Engineer: The target is a rhodanese domain-containing protein from Actinopteri, possibly a single domain of it: MAISDKDISYSDLKALLTKSNKGLLVVDVRTKEEVDRGHIPGSIHIPVDTVESALALDPAEFQAKYGVPKPPLDTPELVFHCQMGRRGGVATDKARGLGFQKAVNYAGGYQEWSEKEG

The starting nanobody, numbered sequentially along its chain, is: QVQLVESGGGLVQAGGSLRLSCTASGRTSSIAHMAWFRQAPGKERDRVSAITWNRGYTWYHDSVKGRFTISRDNAKNTVYLQMNSLKPEDTAVYYCAAQRGYGELEEEYFDYWGQGTQVTVSS

Structure prediction before any mutation:
């Protein structure tokens, strides 16, 4: 399944996305310029330097800022990714530090996603 | 390029209702957030409501909660704002806006804007 307890694979992410679960939140932590050039469908954009403050917002503030419900601390469906894995790992660690203990990193990132979807 | 065209504005008495429509055309496959903003004379433009295109999550400014409902029809590339129990302070030009990604809902992150439609609520 995952290579580490914090990483998930392309096939793991596809399975999550295919289920169409309203609780799933995929967070793209790249820059706005990177996201504007292409992104995983349905992913929300929160830059890596903003993730910690974003997840510290109360639920109403989070939804006002990002347009989607803030995930609960115990969610098994919080996925971070970046271009190639490093920033996604940083974001995952920040989220786990805030109590999102099941947060995971899609380590292949948008580079892998775009290659396999393309 | 995406074009947004609003319709449904007009003059209505306080307590009345209007339904605004915003139809997107062009390269619409990348649209993620859509929102309604409004600008009253002499005031800054404020966000009224927003909706996620594919999942249907909604957000409302406190001043319109319970009175306005945003909805979408993905087959028609159209977003609606049902405005009930209208008040004179709702008088403004209403703008439809669209964002390519699911980023922040602040005005500067919206890529595409319609021309606006006037809503006037008389007392």
């Amino acid at each position: 399944m995952a290579i580490s307890d914090k990483d998930i694979s392309y096939s793991d992410l596809k399975a999550l996305l295919t289920k169409s679960n309203k609780g799933l939140l995929v967070v793209d932590v790249r820059t706005k310029e990177e996201v504007d050039r292409g992104h995983i469908p349905g992913s929300i954009h929160i830059p890596v330097d903003t993730v910690e403050s974003a997840l510290a917002l109360d639920p109403a503030e989070f939804q006002a800022k990002y347009g989607v419900p803030k995930p609960p601390l115990d969610t098994p469906e919080l996925v971070f990714h970046c271009q190639m894995g490093r920033r996604g790992g940083v974001a995952t660690d920040k989220a786990r530090g805030l109590g999102f203990q099941k947060a995971v990193n899609y380590a292949g990132g948008y580079q892998e996603w775009s290659e396999k979807e393309g | 390029q995406v074009q947004l065209v609003e319709s449904g504005g007009g003059l209505v008495q306080a307590g009345g209702s209007l339904r605004l429509s915003c139809t997107a055309s062009g390269r619409t496959s990348s649209i993620a957030h859509m929102a309604w903003f409004r600008q009253a004379p002499g005031k800054e433009r404020d966000r009224v409501s927003a909706i996620t295109w594919n999942r249907g999550y909604t957000w409302y400014h406190d001043s319109v909660k319970g009175r306005f409902t945003i909805s979408r029809d993905n087959a028609k590339n159209t977003v609606y704002l049902q405005m009930n129990s209208l008040k004179p302070e709702d008088t403004a030009v209403y703008y439809c806006a669209a964002q390519r990604g699911y980023g922040e809902l602040e005005e500067e992150y919206f890529d595409y804007w319609g021309q606006g439609t006037q809503v006037t609520v008389s007392s």

Analyst: All the structures and binding effects here are computed predictions, with no measurement behind them.

Engineer: What happens on mutating the binder's arginine 55 to leucine, in CDR2?

Analyst: Arg55 hydrogen-bonds to the backbone of target Asn21 and Leu24. The mutation is predicted to be neutral, so the starting design remains the parent. Leucine only grazes target Asn21 and Lys22, which suggests those bonds contribute little.

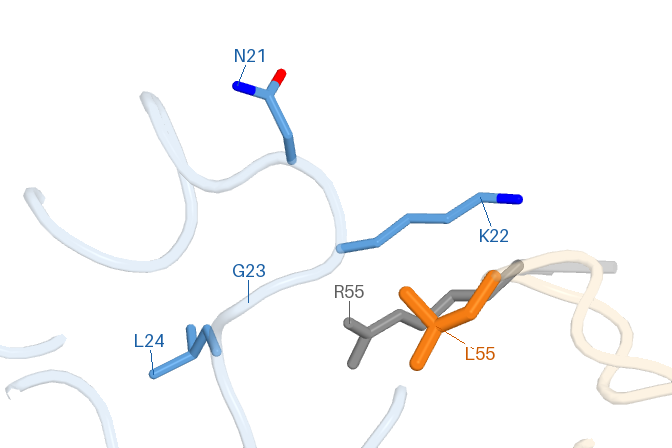
Arginine 55 to leucine beside target Asn21, Lys22 and Leu24, with the old side chain gray, the new one orange and the target blue. Dashes in these pictures mark polar contacts in a single prediction; the text follows the consensus of the predictions, so the two can differ.

Engineer: What about tyrosine 109 to aspartate, in CDR3?

Analyst: Tyr109 rests against target Lys32. This variant underperforms badly in silico and is dropped. No reliable binding pose emerges, so its contacts are unknown. Aspartate might seem a natural partner for lysine, but the ring's broad surface probably matters more.

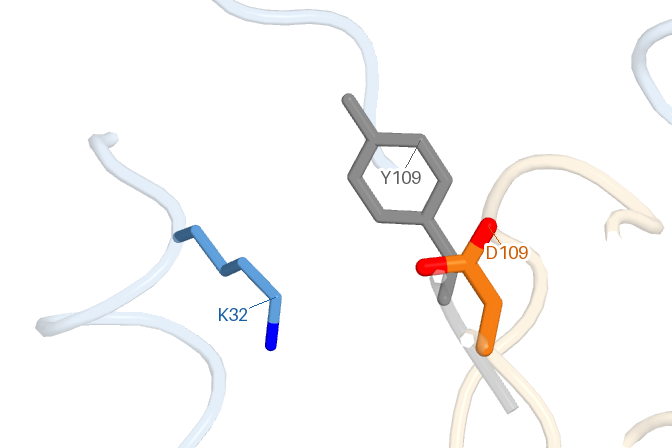
Tyrosine 109 to aspartate, with target Lys32.

Engineer: And leucine 105 to serine, in the same loop?

Analyst: Leu105 lies against target Tyr66 and Gly67, and its backbone hydrogen-bonds to that of target Lys65. The mutation is predicted to be strongly deleterious, and the parent stays. The complex cannot be modelled with confidence. Serine could make the same backbone bond, so the missing hydrophobic bulk is the likely cause.

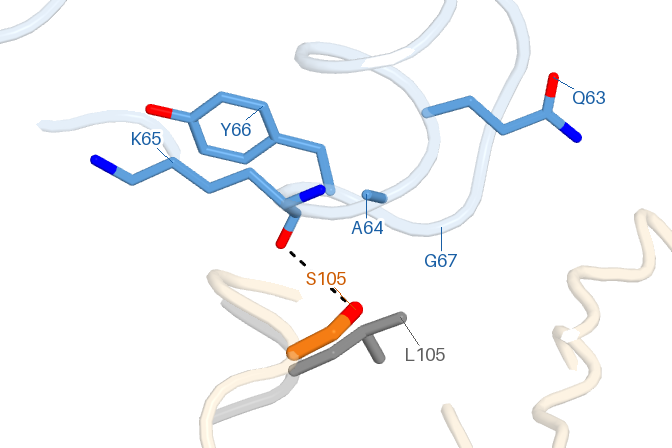
Leucine 105 to serine, near target Lys65, Tyr66 and Gly67.

Engineer: How does leucine 105 to glutamine compare?

Analyst: It replaces the same leucine over target Tyr66 and Gly67. The variant is predicted to bind far more weakly, again without a dependable pose, and leucine is kept. Glutamine is much closer to leucine in size, so the site seems to need nonpolar character as well as volume.

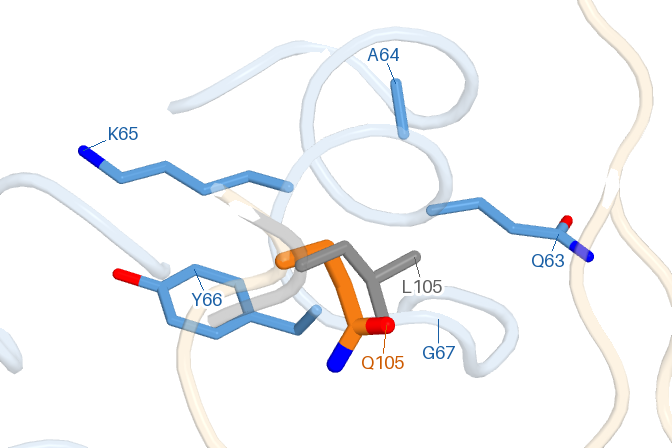
Glutamine in place of leucine 105, alongside target Gln63 to Gly67.

Engineer: What does aspartate 111 to glutamate do, in CDR3?

Analyst: Asp111 makes only glancing contact with target Lys32. The variant performs about as well as the parent in silico and is not adopted. The longer glutamate forms a salt bridge with Lys32 but also sits near the negative target Asp36, so attraction and repulsion may cancel.

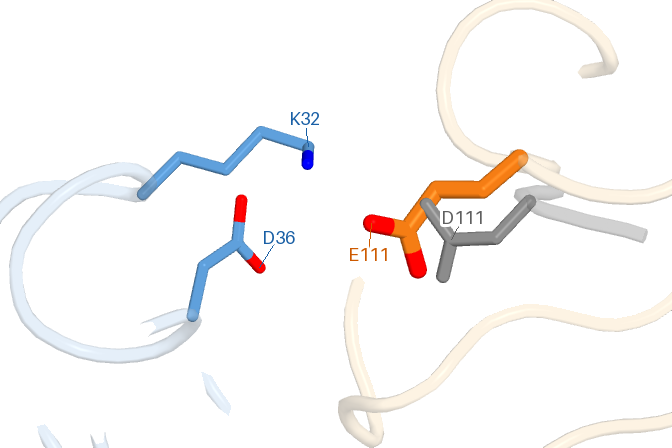
Aspartate 111 to glutamate, with target Lys32 and Asp36.

Engineer: Suppose we change tyrosine 102 to histidine, also in CDR3?

Analyst: Tyr102 covers target Gly42, Ser43 and Ile44, and makes a backbone hydrogen bond with the strand at target His45. The modelled interface deteriorates, so the parent stands. Histidine retains only the Ile44 contact. Elsewhere, binder Trp59 gains contact with target Gln63, while Arg55 loses its bond to target Leu24. A smaller, polar ring probably sits less well against this strand.

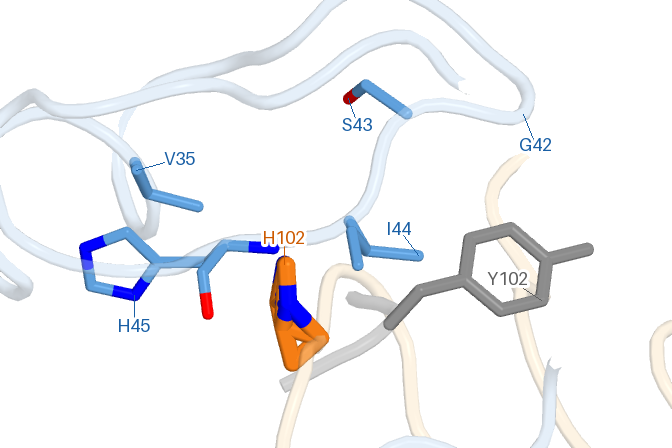
Tyrosine 102 to histidine, beside target Gly42, Ser43, Ile44 and His45.

Engineer: Back in CDR2, what about arginine 55 to aspartate?

Analyst: The arginine bonds to the backbone of target Asn21 and Leu24. This mutation is predicted to be deleterious and is set aside. Aspartate just brushes target Lys22, which binder Tyr57 now leans on. Leucine gave up the same bonds harmlessly, so the likelier problem is negative charge near the loop's backbone carbonyl oxygens.

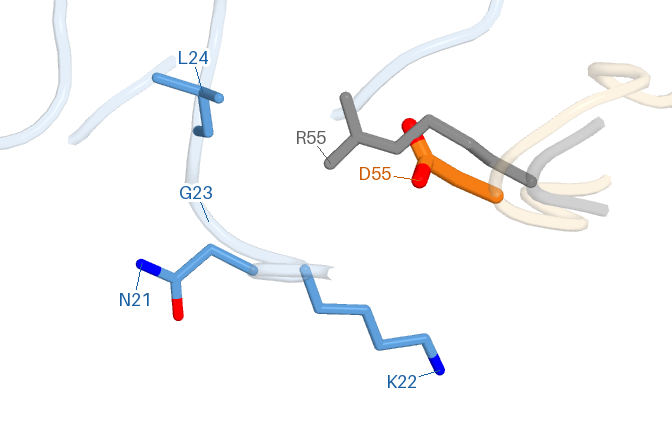
Arginine 55 to aspartate, by the target loop from Asn21 to Leu24.

Engineer: How does threonine 52 to tyrosine fare, in that same CDR?

Analyst: Thr52 is only lightly in touch with target Gly67 and Val68. The variant is predicted to bind more weakly, so threonine stays. Tyrosine hydrogen-bonds to the backbone of target Gly42 and Ser43 and settles against Val68. These added contacts do not explain the result, though the ring may crowd binder Tyr102, which also reaches Gly42 and Ser43.

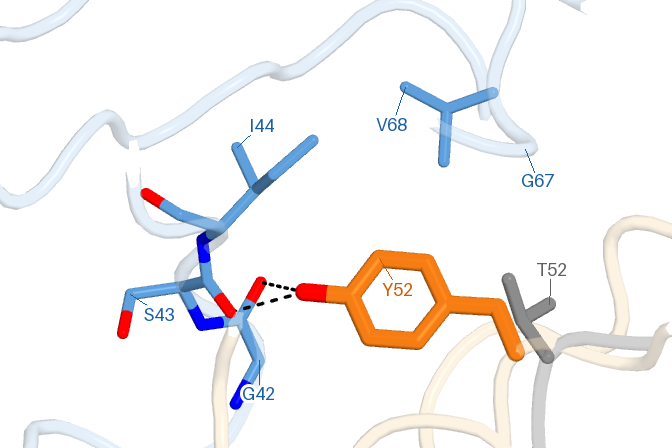
Threonine 52 to tyrosine, among target Gly42, Ser43, Gly67 and Val68.

Engineer: What comes of tyrosine 102 to isoleucine?

Analyst: This is the tyrosine lying over target Gly42 to Ile44, backbone-bonded to His45. The variant outperforms the parent by a wide margin in silico and becomes the new parent. Isoleucine keeps the Gly42 and Ile44 contacts and the backbone bond, while Ser43 drops away and binder His33 loses its bond to the backbone of target Tyr66. The contacts alone do not account for the gain. Isoleucine is nonpolar and favors strand conformations, so it may suit this pairing better than tyrosine or histidine.

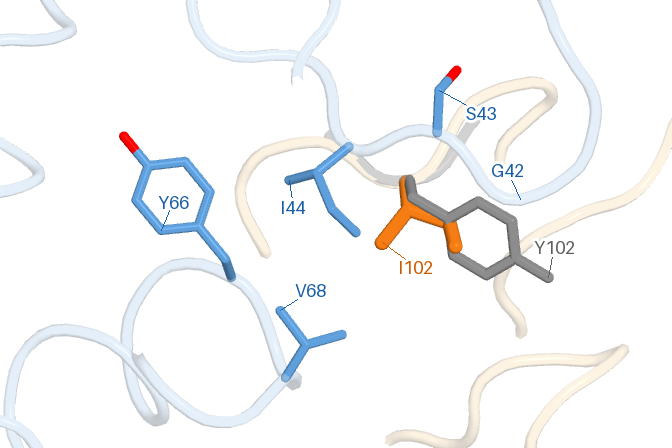
Tyrosine 102 to isoleucine, with target Gly42, Ser43, Ile44 and Val68.

Engineer: With Ile102 in place, what about arginine 55 to tyrosine?

Analyst: Arg55 still bonds to the backbone of target Asn21 and Leu24. The modelled interface is essentially unchanged in quality, and arginine is retained. Tyrosine skims target Ser20 and Lys22, and binder Tyr57 gains contact with Lys22. As with leucine, an uncharged replacement seems tolerable.

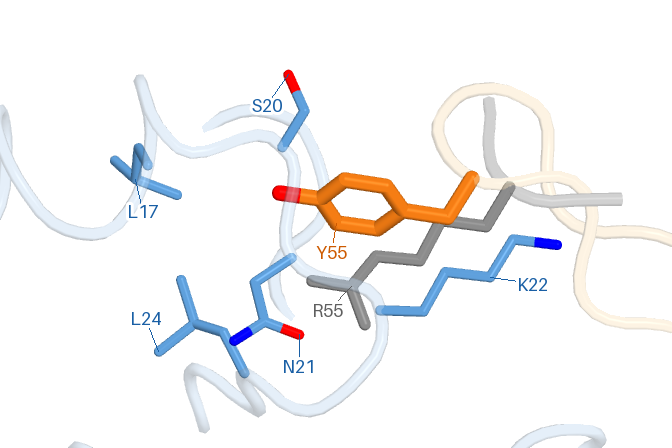
Tyrosine replacing arginine 55, near target Ser20, Asn21, Lys22 and Leu24.

Engineer: And glycine 101 to isoleucine, in CDR3?

Analyst: Gly101 has no side chain and hardly reaches target Val35 and His39. The mutation is predicted to be strongly beneficial, and this variant takes over as parent. Isoleucine nestles among target Val35, His39, Ser43, Ile44 and His45, while the neighboring Ile102 trades target Gly42 for Val68. The new side chain probably fills a hollow that glycine left empty, burying nonpolar surface.

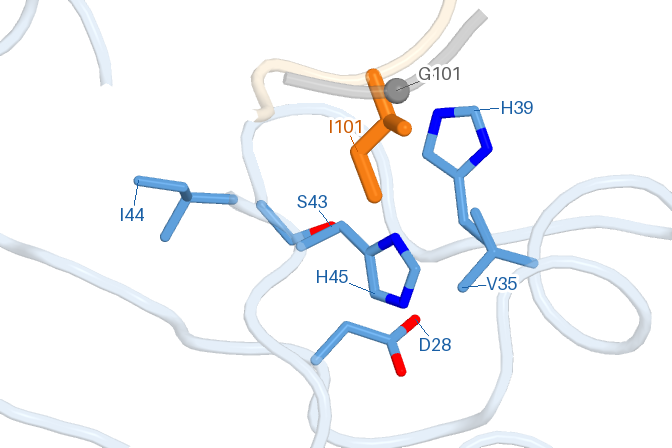
Glycine 101 to isoleucine, surrounded by target Val35, His39, Ser43, Ile44 and His45.

Engineer: With both isoleucines carried forward, what does glycine 103 to proline do?

Analyst: Gly103 has faint contact with target His45, Lys65 and Tyr66. The variant is predicted to bind much more weakly and is discarded. Its pose is too uncertain to yield contacts. Proline restricts the backbone and removes an amide hydrogen, so it may distort the loop between binder Ile102 and Leu105, both of which bond to the target's backbone.

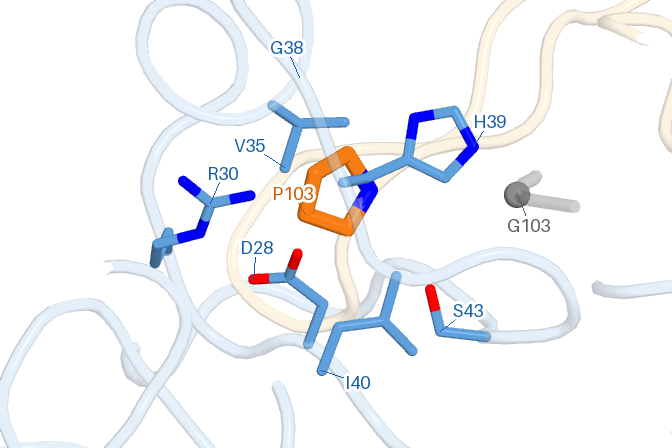
Glycine 103 to proline, overlaid on the parent's pose, with target Asp28, Arg30, Val35 and His39.

Engineer: What about arginine 55 to lysine?

Analyst: In this parent, Arg55 bonds to the backbone of target Asn21, Lys22 and Leu24. The predicted effect is neutral, leaving the parent as it is. Lysine keeps those bonds and also rests against Lys22, though binder Asp111 loses a salt bridge that the parent makes with target Lys32. Another long, positive hydrogen-bond donor apparently serves equally well.

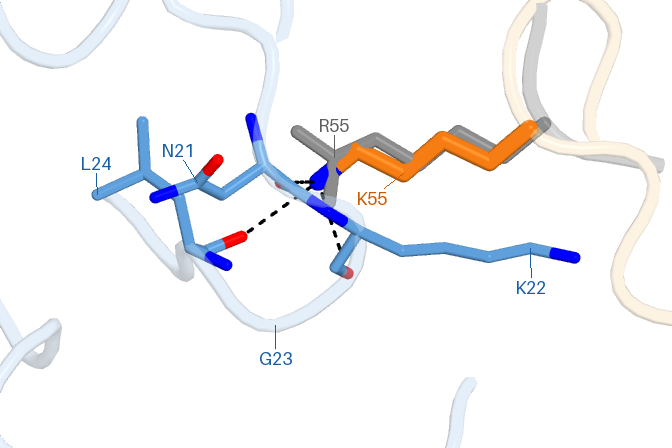
Arginine 55 to lysine, next to target Asn21, Lys22 and Leu24.

Engineer: How about isoleucine 101 to asparagine?

Analyst: Ile101 spans target Val35, His39 and Ser43 to His45. The variant underperforms in silico, so isoleucine stays. Asparagine holds on to only Val35 and His39, and binder Ile102 loses target Val68. Though similar in size, a polar amide seems a poorer filler for this hollow.

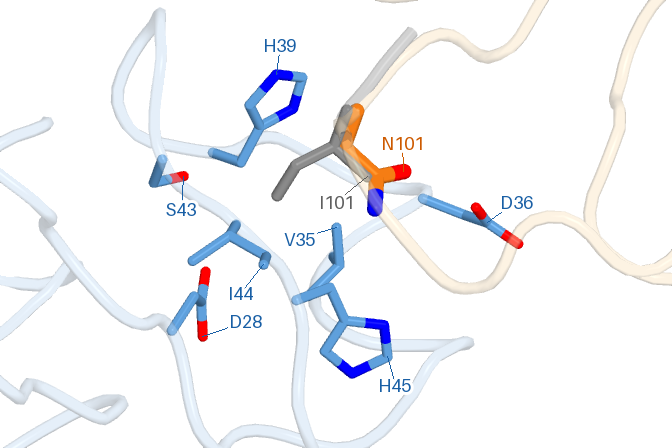
Isoleucine 101 to asparagine, with target Val35, His39, Ser43, Ile44 and His45.

Engineer: And isoleucine 101 to arginine?

Analyst: That replaces the same isoleucine between target Val35, His39 and the Ile44 strand. The modelled interface deteriorates sharply, and the parent is kept. Arginine contacts Val35 and His39 and forms a salt bridge with target Asp36, but it leaves the strand and approaches the positive target Lys32. Binder Asp111 also loses its bridge to Lys32. The new ion pair probably cannot repay the lost packing and added repulsion.

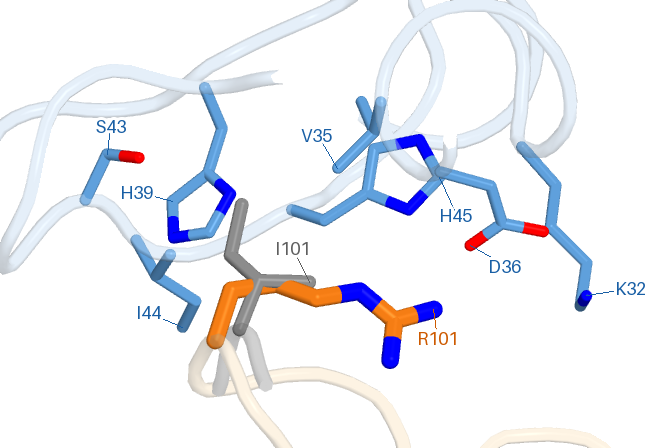
Isoleucine 101 to arginine, among target Lys32, Val35, Asp36, His39 and Ile44.

Engineer: What happens with tyrosine 57 to arginine, in CDR2?

Analyst: Tyr57 hydrogen-bonds to the backbone of target Lys22 and lies against Val68 and Pro69. The mutation is predicted to be highly deleterious and is not kept. Arginine preserves the bond and the Pro69 contact but loses Val68, while binder Trp59 picks up target Gly67. The ring's fit on this nonpolar patch is likely what counts.

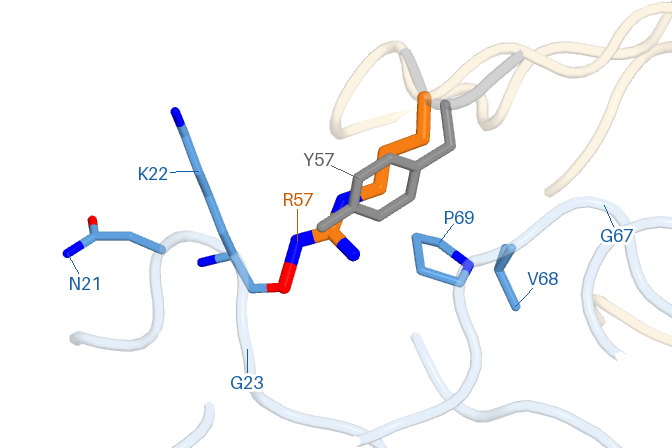
Tyrosine 57 to arginine, with target Lys22, Val68 and Pro69.

Engineer: What about leucine 105 to asparagine?

Analyst: Leu105 now sits against target Lys65, Tyr66 and Gly67, with its backbone bond to Lys65 intact. This variant falls far below the parent in silico, and leucine remains. The prediction finds no trustworthy pose. Asparagine resembles leucine in shape, so, as with serine and glutamine, lost hydrophobicity is the probable reason.

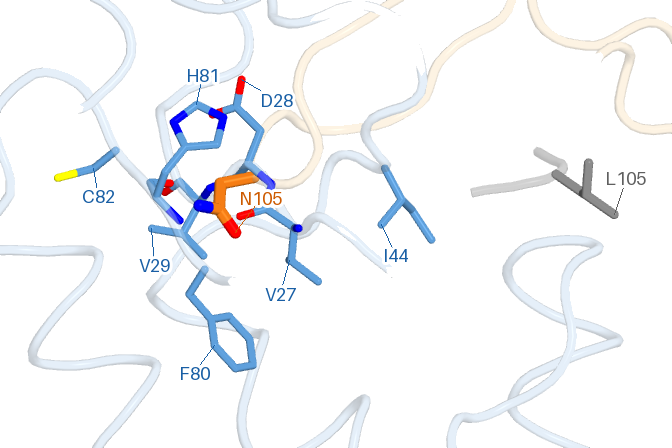
Leucine 105 to asparagine, overlaid on the parent's pose, with target Val27, Asp28, Val29, Ile44 and Phe80.

Engineer: Which design comes out best overall?

Analyst: The one combining tyrosine 102 to isoleucine with glycine 101 to isoleucine. It is predicted to bind far more tightly than the starting design, with a confidently modelled interface.

Its sequence is: QVQLVESGGGLVQAGGSLRLSCTASGRTSSIAHMAWFRQAPGKERDRVSAITWNRGYTWYHDSVKGRFTISRDNAKNTVYLQMNSLKPEDTAVYYCAAQRIIGELEEEYFDYWGQGTQVTVSS

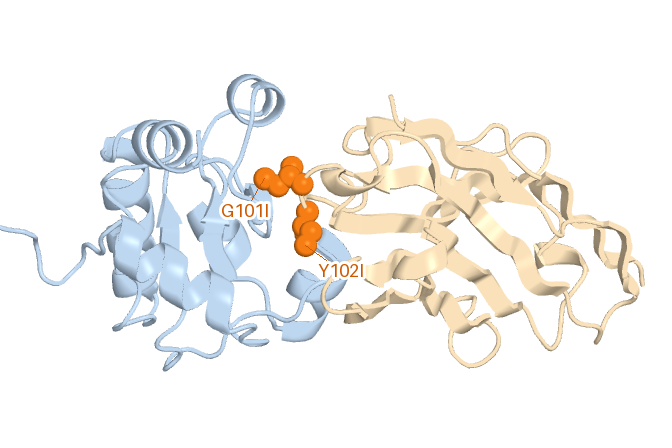
The final complex, with the target pale blue, the binder pale orange and the side chains that differ from the start as orange spheres.

Engineer: So what does this target want from a binder?

Analyst: The predictions favor nonpolar side chains along CDR3: isoleucine at 101 between target Val35, His39 and the Ile44 strand, isoleucine at 102 against target Ile44 and Val68, and leucine at 105 over target Tyr66 and Gly67. Backbone bonds from 102 to target His45 and from 105 to target Lys65 accompany that packing. They also favor keeping glycine at 103 and tyrosine at 57 and 109, although each faced just one alternative.

Binder Arg47, Thr58 and Trp59 meet target Gln63 and Ala64, Arg100 pairs with target Asp36, and Glu104 lies against target Lys65 and Tyr66, but their importance is untested. Position 55 accepts arginine, lysine, leucine or tyrosine, and 111 accepts either acid.

The predictions disfavor polar or charged replacements at 101 and 105, histidine at 102, proline at 103, tyrosine at 52, arginine at 57 and aspartate at 55 or 109. Here they reward well-fitted hydrophobic side chains more than added salt bridges or hydrogen bonds.